A nanobody against an AsnC family transcriptional regulator

The starting design was a 113-residue nanobody that set all three of its CDR loops against a helical stretch and adjoining loop of an AsnC family transcriptional regulator from Roseobacteraceae. Every verdict on binding here came from a prediction about the interface, and the structures too were computed rather than measured. Residues are numbered sequentially along each chain, not by an antibody scheme.

Target sequence: MTTCVFIQIRCKPGTTYRVAEEIALKEIHSELHSTSGEYDLLMKLYVPSGEDVGKYINDRLLDIPEIERTLTTLTFKAF

Starting nanobody: QVQLQESGGGLVQPGGSLRLSCAASGTDISLLLAGWYRQAPGKERELVASIGVTGRLKYAESVEGRFTISRDNVKNTLYLQMNSLKPEDTAMYYCRDIFRNSWGQGTQVTVSS

Predicted starting complex, target first:
Amino acid sequence: MTTCVFIQIRCKPGTTYRVAEEIALKEIHSELHSTSGEYDLLMKLYVPSGEDVGKYINDRLLDIPEIERTLTTLTFKAF
Amino acid sequence: QVQLQESGGGLVQPGGSLRLSCAASGTDISLLLAGWYRQAPGKERELVASIGVTGRLKYAESVEGRFTISRDNVKNTLYLQMNSLKPEDTAMYYCRDIFRNSWGQGTQVTVSS
Repeated sequence: MTTCVFIQIRCKPGTTYRVAEEIALKEIHSELHSTSGEYDLLMKLYVPSGEDVGKYINDRLLDIPEIERTLTTLTFKAF
Repeated sequence: QVQLQESGGGLVQPGGSLRLSCAASGTDISLLLAGWYRQAPGKERELVASIGVTGRLKYAESVEGRFTISRDNVKNTLYLQMNSLKPEDTAMYYCRDIFRNSWGQGTQVTVSS
């Protein structure tokens, strides 16, 4: 069973499109949106069963230096 | 609706050159994260090169120094200049609007003596 996760991403000023491009090239997301407010991007992704959620995400985002901050929200049930 | 049409493929000898073109319609090529992908028989499709909205370039290690991606915003066309071609470059080549996940139909490149 996969785990649905939402990640809010804050990018260095002026780099949001560059970060979105890096994420798109990695092809890991199911949805990626630009957002207003404290964060710049909202990413939806599915983590495969048996994976460590934190490691899975870090392994895929760690090499994007323009990401300043993330806020990860695990989900348990979709209605 | 974005439509992408590749051309310029063909048969070429090792060490030769080709230039692939991808004509875009329904959008402005300068506003895309655009890329060239290739798929050899029995293999997965792989990124060859991409050009971002700001002009940022990326290349696969296997083609760096030999291939050049570019675009002509007046002609609304993406290019892949392929130099020093090798037999392992033989593949179907596709252009892609990466954010929209839209693909062209592909153009065959065959490098063979």

The binder's Leu33, in CDR1, rested on the target's Glu21 and Leu25. In CDR2, Val53 lay against the target's Tyr17 and made a backbone hydrogen bond to Glu21. The binder's Arg56 and Lys58 both formed salt bridges with the target's Glu22, with Arg56 also near the like charge of Arg18 and Lys58 leaning on Leu25. In CDR3, Arg96 paired with the target's Glu27, Ile98 covered Ala24 and Leu25, and Phe99 spanned Ala20, Glu21 and Ala24. This design was the first baseline, the best design so far against which a variant was compared.

The first variant combined V53Y in CDR2 with F99Y in CDR3 and was predicted to bind worse. The binder's Tyr53 preserved valine's contacts, but Tyr99 reached only the target's Ala24, losing Ala20 and Glu21. An added hydroxyl may be awkward on this largely nonpolar patch, although neither mutation was tested alone.

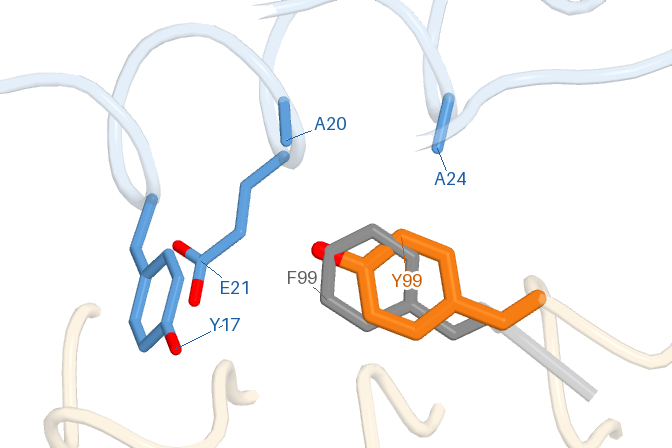
F99Y beside the target's Tyr17, Ala20, Glu21 and Ala24, with the old side chain gray, the new one orange and target residues blue. Throughout, dashed lines are the polar contacts of just the one model drawn; the text counts only contacts that most of the models share.

I98P, in CDR3, underperformed in silico. Isoleucine had covered the target's Ala24 and Leu25, whereas the proline variant could not be placed reliably. Proline restricts the backbone and may have disturbed the shape of the loop.

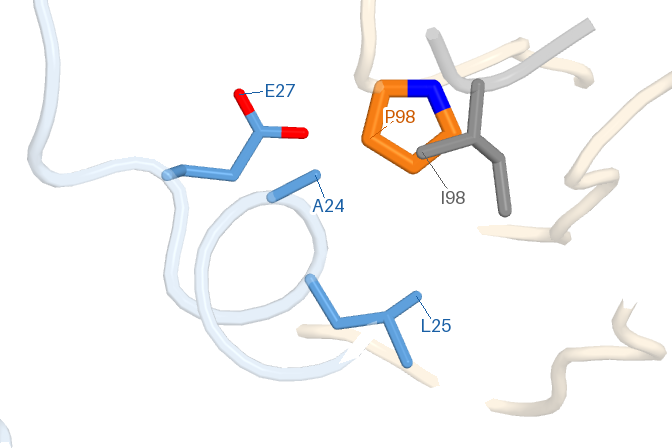
I98P with the target's Ala24, Leu25 and Glu27.

L32I and L33F in CDR1, together with T54S and K58R in CDR2, were predicted to improve binding. The binder's Phe33 added the target's Ala24 to the Glu21 and Leu25 that leucine had touched. Arg58 kept lysine's hold on the target's Glu22 and Leu25, Ser54 grazed Glu21, and binder position 32 still had no consistent contact. Broader coverage of the helix by an aromatic ring was a plausible source of the gain, but the four mutations were not separated. All were carried into the new baseline.

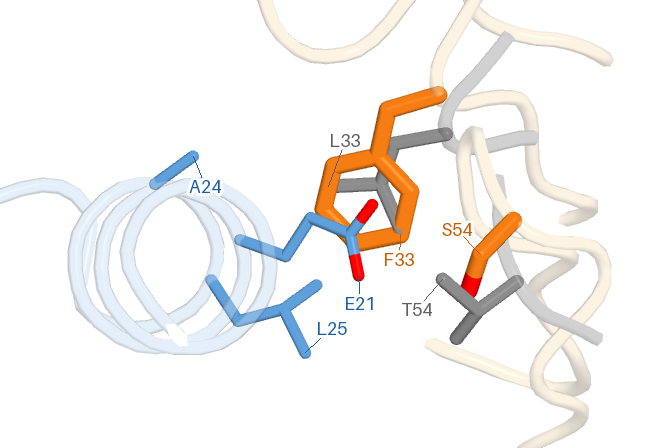
L33F and T54S with the target's Glu21, Ala24 and Leu25.

S54D, in CDR2, left predicted binding essentially unchanged. Where serine had brushed the target's Glu21, aspartate put a negative charge nearby. The binder's Arg58 gained a salt bridge to that glutamate, while Phe33 lost the target's Ala24. These effects may have offset one another, and serine was retained.

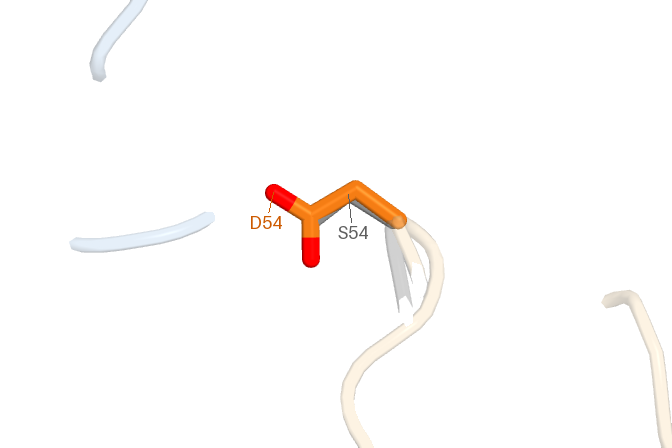
S54D, with no target residue near enough to be drawn.

The combination of F33W, R58H, R96K and F99K, spread over all three loops, was a far poorer predicted binder. No dependable pose emerged. The original side chains had supplied two rings against the target's helix and salt bridges to its Glu22 and Glu27. Histidine is mostly uncharged at neutral pH, and lysine at 99 would bring charge to a patch of alanines, but no single mutation could be blamed.

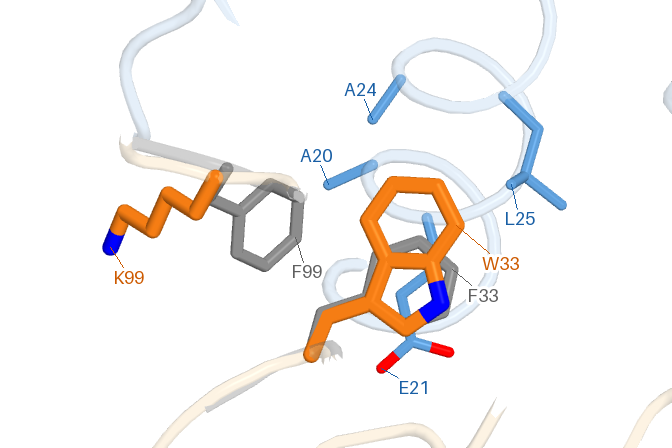
F33W and F99K laid onto the earlier design's pose, with the target's Ala20, Glu21, Ala24 and Leu25.

Pairing F33H in CDR1 with R56D in CDR2 was predicted to destabilize the complex severely, leaving its arrangement uncertain. The binder's Phe33 had covered the target's Glu21, Ala24 and Leu25, and Arg56 in this baseline lay against Arg18. Aspartate might have seemed a good partner for that arginine, but it would also sit near the target's Glu22. Repulsion there and a more polar ring at 33 may both have contributed.

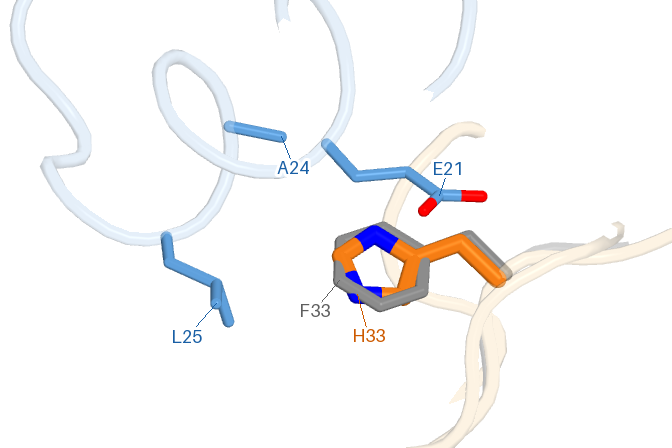
F33H with the target's Glu21, Ala24 and Leu25.

I98P was tried again, now on the Phe33 baseline, and was predicted to impair binding. This time proline kept isoleucine's contacts with the target's Ala24 and Leu25, but the binder's Val53 came away from Tyr17. A loss in another loop suggested that the constrained CDR3 shifted how the whole nanobody sat.

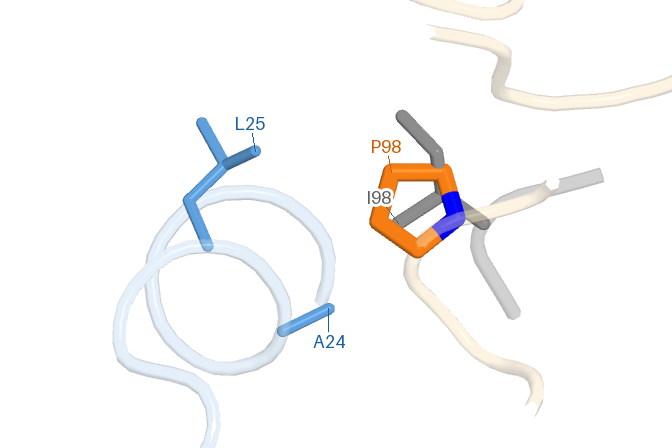
I98P with the target's Ala24 and Leu25.

F33I in CDR1 with S54R in CDR2 underperformed badly in silico, and the model settled on no clear pose. Isoleucine branches close to the backbone and may not have matched the ring's reach across the target's Glu21, Ala24 and Leu25. Arginine, replacing a serine at the edge of Glu21, also added bulk and charge near the target's Arg18. Either could have been responsible.

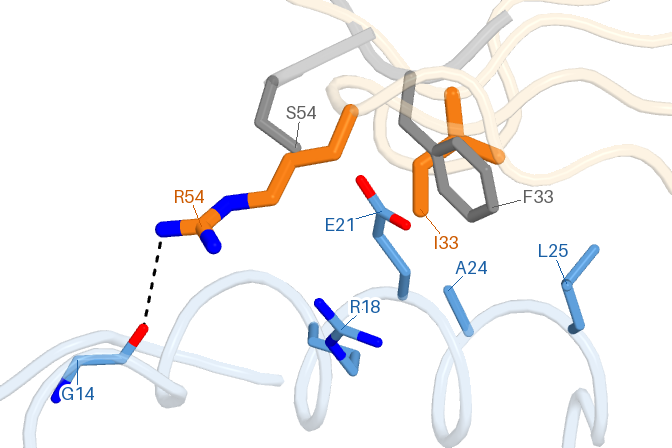
F33I and S54R with the target's Gly14, Arg18, Glu21, Ala24 and Leu25.

With G52R, in CDR2, the nanobody was predicted to bind worse. Glycine had only skimmed the target's Glu21, whereas arginine lay against it and formed salt bridges with both Glu21 and Glu22. The binder also gained hydrogen bonds from framework Tyr37 to the target's Glu27, and from the backbone of Ile98 and Phe99 to His29. However, its Arg56 left the target's Arg18, and its Arg58 lifted off Leu25. The large side chain may have crowded its neighbours, and the extra polar contacts evidently did not compensate.

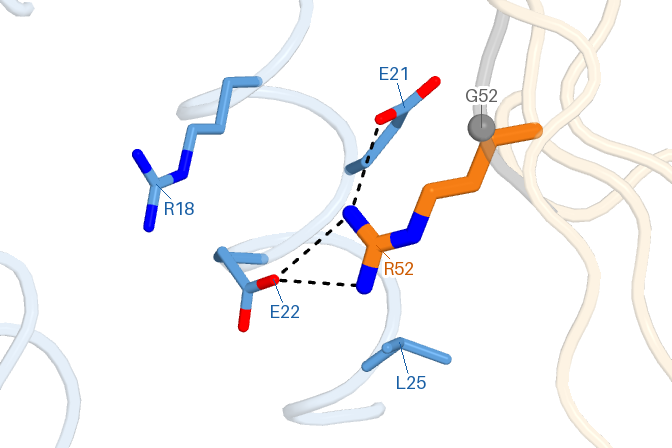
G52R with the target's Arg18, Glu21, Glu22 and Leu25.

R96K, in CDR3, outperformed the baseline in silico. Arginine's salt bridge with the target's Glu27 dwindled to a marginal contact, and the binder's Arg56 no longer rested on Arg18. In exchange, the binder's Ile98 and Phe99 made backbone hydrogen bonds to the target's His29, and Phe99 reached the target's Leu32 in a strand. The slimmer lysine may have let CDR3 settle closer while keeping its charge. The mutation became part of the baseline.

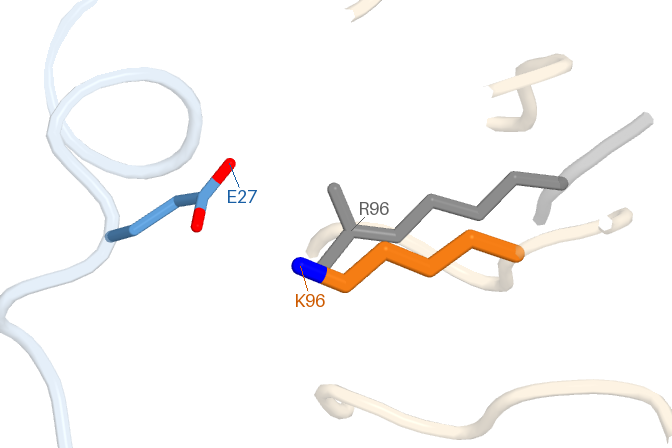
R96K with the target's Glu27.

F33W in CDR1, joined by K96D, F99L and N101T in CDR3, was predicted to impair binding greatly. The variant had no trustworthy pose. It replaced both phenylalanines on the target's helix, put a negative charge near the target's Glu27, and removed the asparagine that hydrogen-bonded to the backbone of the target's His29. Each was a possible liability, and their shares could not be told apart.

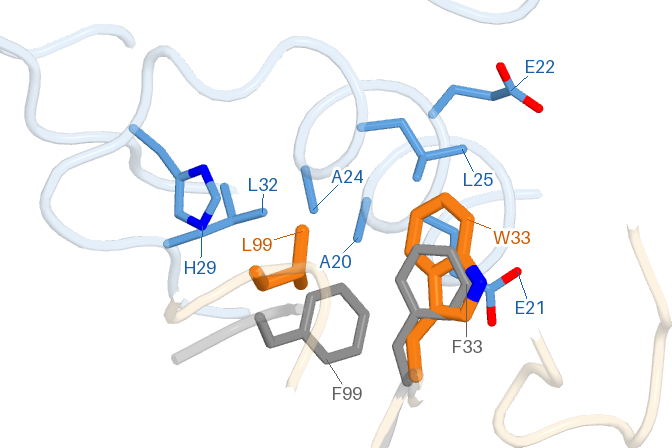
F99L and F33W laid onto the earlier design's pose, with target residues including Ala20, Glu21, Ala24, Leu25 and His29.

F33V in CDR1 and N101T in CDR3 made a much poorer predicted binder, again without a well-defined placement. Valine was probably too short to span the target's Glu21, Ala24 and Leu25 as phenylalanine had. Threonine, shorter than asparagine, may likewise have been unable to reach the backbone of the target's His29.

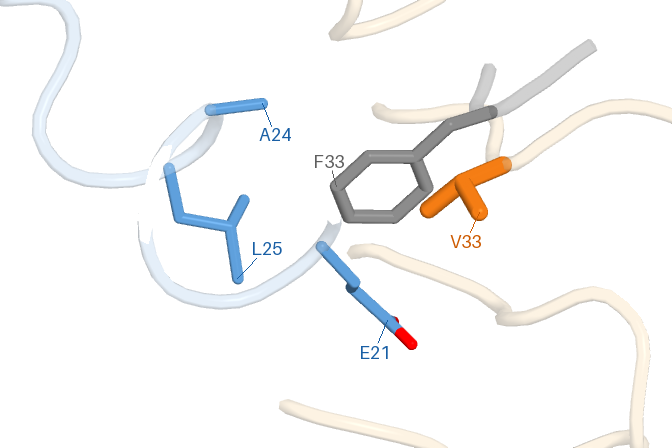
F33V with the target's Glu21, Ala24 and Leu25.

F33H, in CDR1, was then made alone and was predicted to bind worse. Histidine held the target's Glu21 and Leu25 but lost Ala24, and a new contact between the binder's framework Leu47 and Leu25 did not make up for it. This isolated change suggested that the site preferred a larger, less polar ring. The milder penalty than with R56D also hinted that the aspartate had done harm of its own, although the baselines differed.

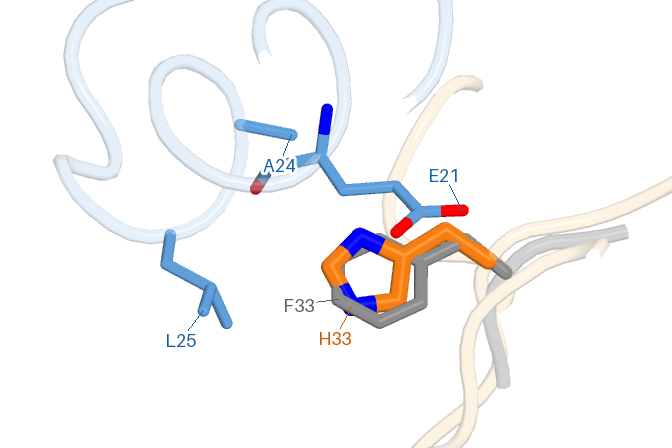
F33H with the target's Glu21, Ala24 and Leu25.

A34L in CDR1 and I98M in CDR3 were together predicted to stabilize the complex. Neither alanine nor leucine at 34 touched the target consistently. The binder's Met98 kept the backbone hydrogen bond to the target's His29 but gave up isoleucine's contacts with Ala24 and Leu25, and Phe99 lost the target's Leu32. The contacts did not explain the gain, which might have come from packing within the nanobody. Both mutations were carried forward.

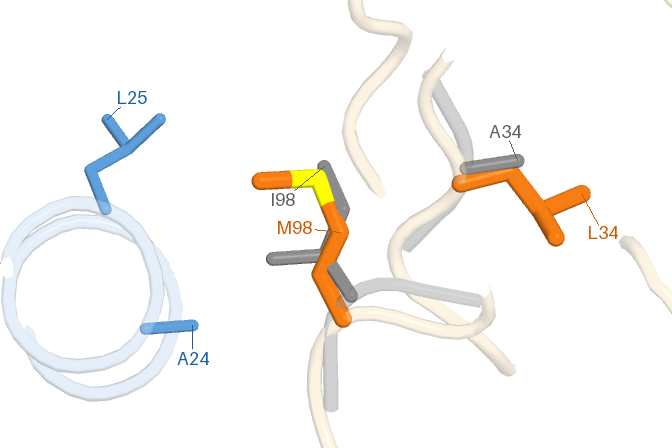
I98M and A34L with the target's Ala24 and Leu25.

L31M in CDR1, with G52T, S54A and R56P in CDR2, underperformed by a wide margin in silico. Proline removed the salt bridge that the binder's Arg56 made in this baseline with the target's Glu22. Met31 and Ala54 lost light contacts with the target's Tyr17 and Glu21, respectively. Thr52 pressed on the target's Glu21 and Met98 reached Leu25, but the hydrogen bonds from the binder's Val53 to Glu21 and Tyr37 to Glu27 disappeared. Replacing a glycine and introducing a proline may have reshaped CDR2.

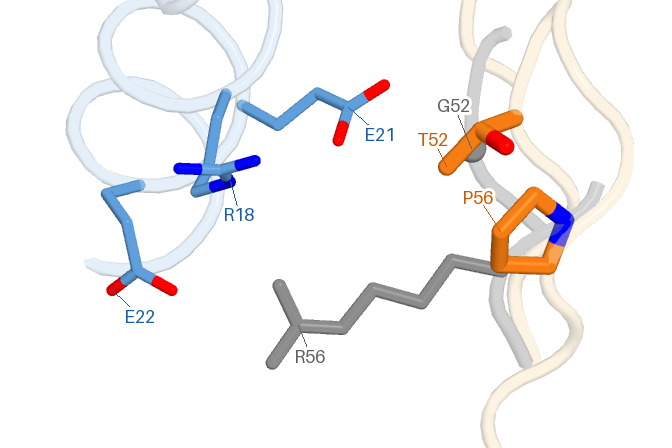
R56P and G52T with the target's Arg18, Glu21 and Glu22.

R56Q in CDR2 plus K96H in CDR3 was predicted to bind far worse. Neither new residue kept a stable contact, so the salt bridge to the target's Glu22 and the light touch on its Glu27 were both gone. Relief from the like charge of the target's Arg18 did not rescue the variant. Losing two positive charges opposite an acidic surface was the likely cost.

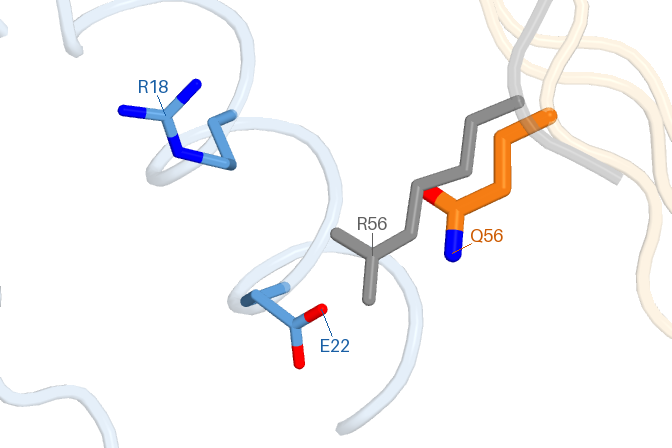
R56Q with the target's Arg18 and Glu22.

L31G in CDR1 and F99L in CDR3 gave a poorer predicted binder. Glycine lost leucine's faint contact with the target's Tyr17. The binder's Leu99 kept the target's Ala20 and the backbone bond to His29, but not Glu21 or Ala24. Its Asn101 gained a hydrogen bond to the backbone of the target's Ser30, while Val53 left Tyr17 and Arg56 lost Glu22. Smaller side chains at both sites probably loosened the fit along the helix.

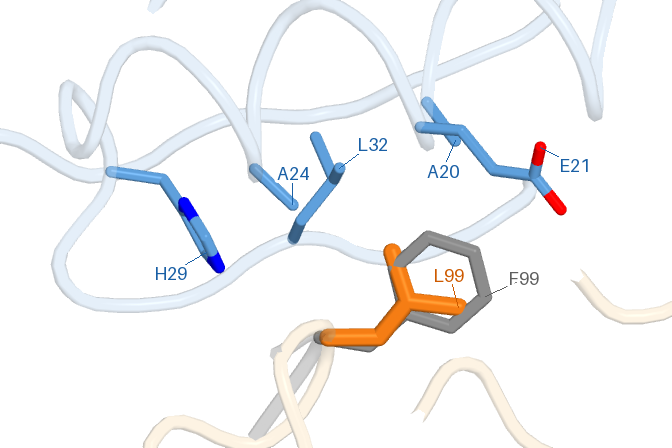
F99L with the target's Ala20, Glu21, Ala24, His29 and Leu32.

The best design overall carried L32I, L33F, A34L, T54S, K58R, R96K and I98M. It was predicted to bind far better than the starting nanobody, and its interface was modelled with confidence.

Final nanobody: QVQLQESGGGLVQPGGSLRLSCAASGTDISLIFLGWYRQAPGKERELVASIGVSGRLRYAESVEGRFTISRDNVKNTLYLQMNSLKPEDTAMYYCKDMFRNSWGQGTQVTVSS

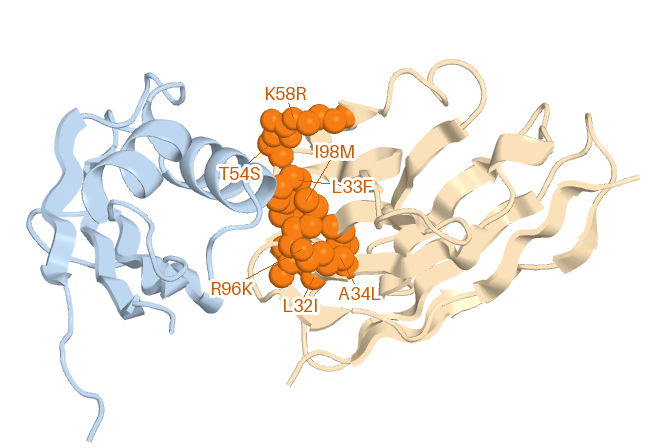
The whole final complex, with the target pale blue, the binder pale orange and the side chains that differ from the start as orange spheres.

For this target, the predictions favored phenylalanine at binder positions 33 and 99, covering the target's Ala20, Glu21, Ala24 and Leu25, with Val53 against its Tyr17. They favored arginines at 56 and 58 facing the target's Glu22, and lysine over arginine at 96 near its Glu27, which also bonded to the binder's Tyr37. The backbone at binder positions 98 and 99 and the side chain of Asn101 held the target's His29, and methionine at 98 did well alongside Leu34.

The predictions argued against histidine at 33, proline at 98 and arginine in place of Gly52, each tested alone. On the weaker evidence of combined mutations, they also discouraged tryptophan, isoleucine or valine at 33, replacing Phe99 or Asn101, and removing positive charge from 56, 58 or 96. An additional salt bridge was no guarantee of better predicted binding, and seemed to matter less than how the loops fitted the target's helix and His29 together.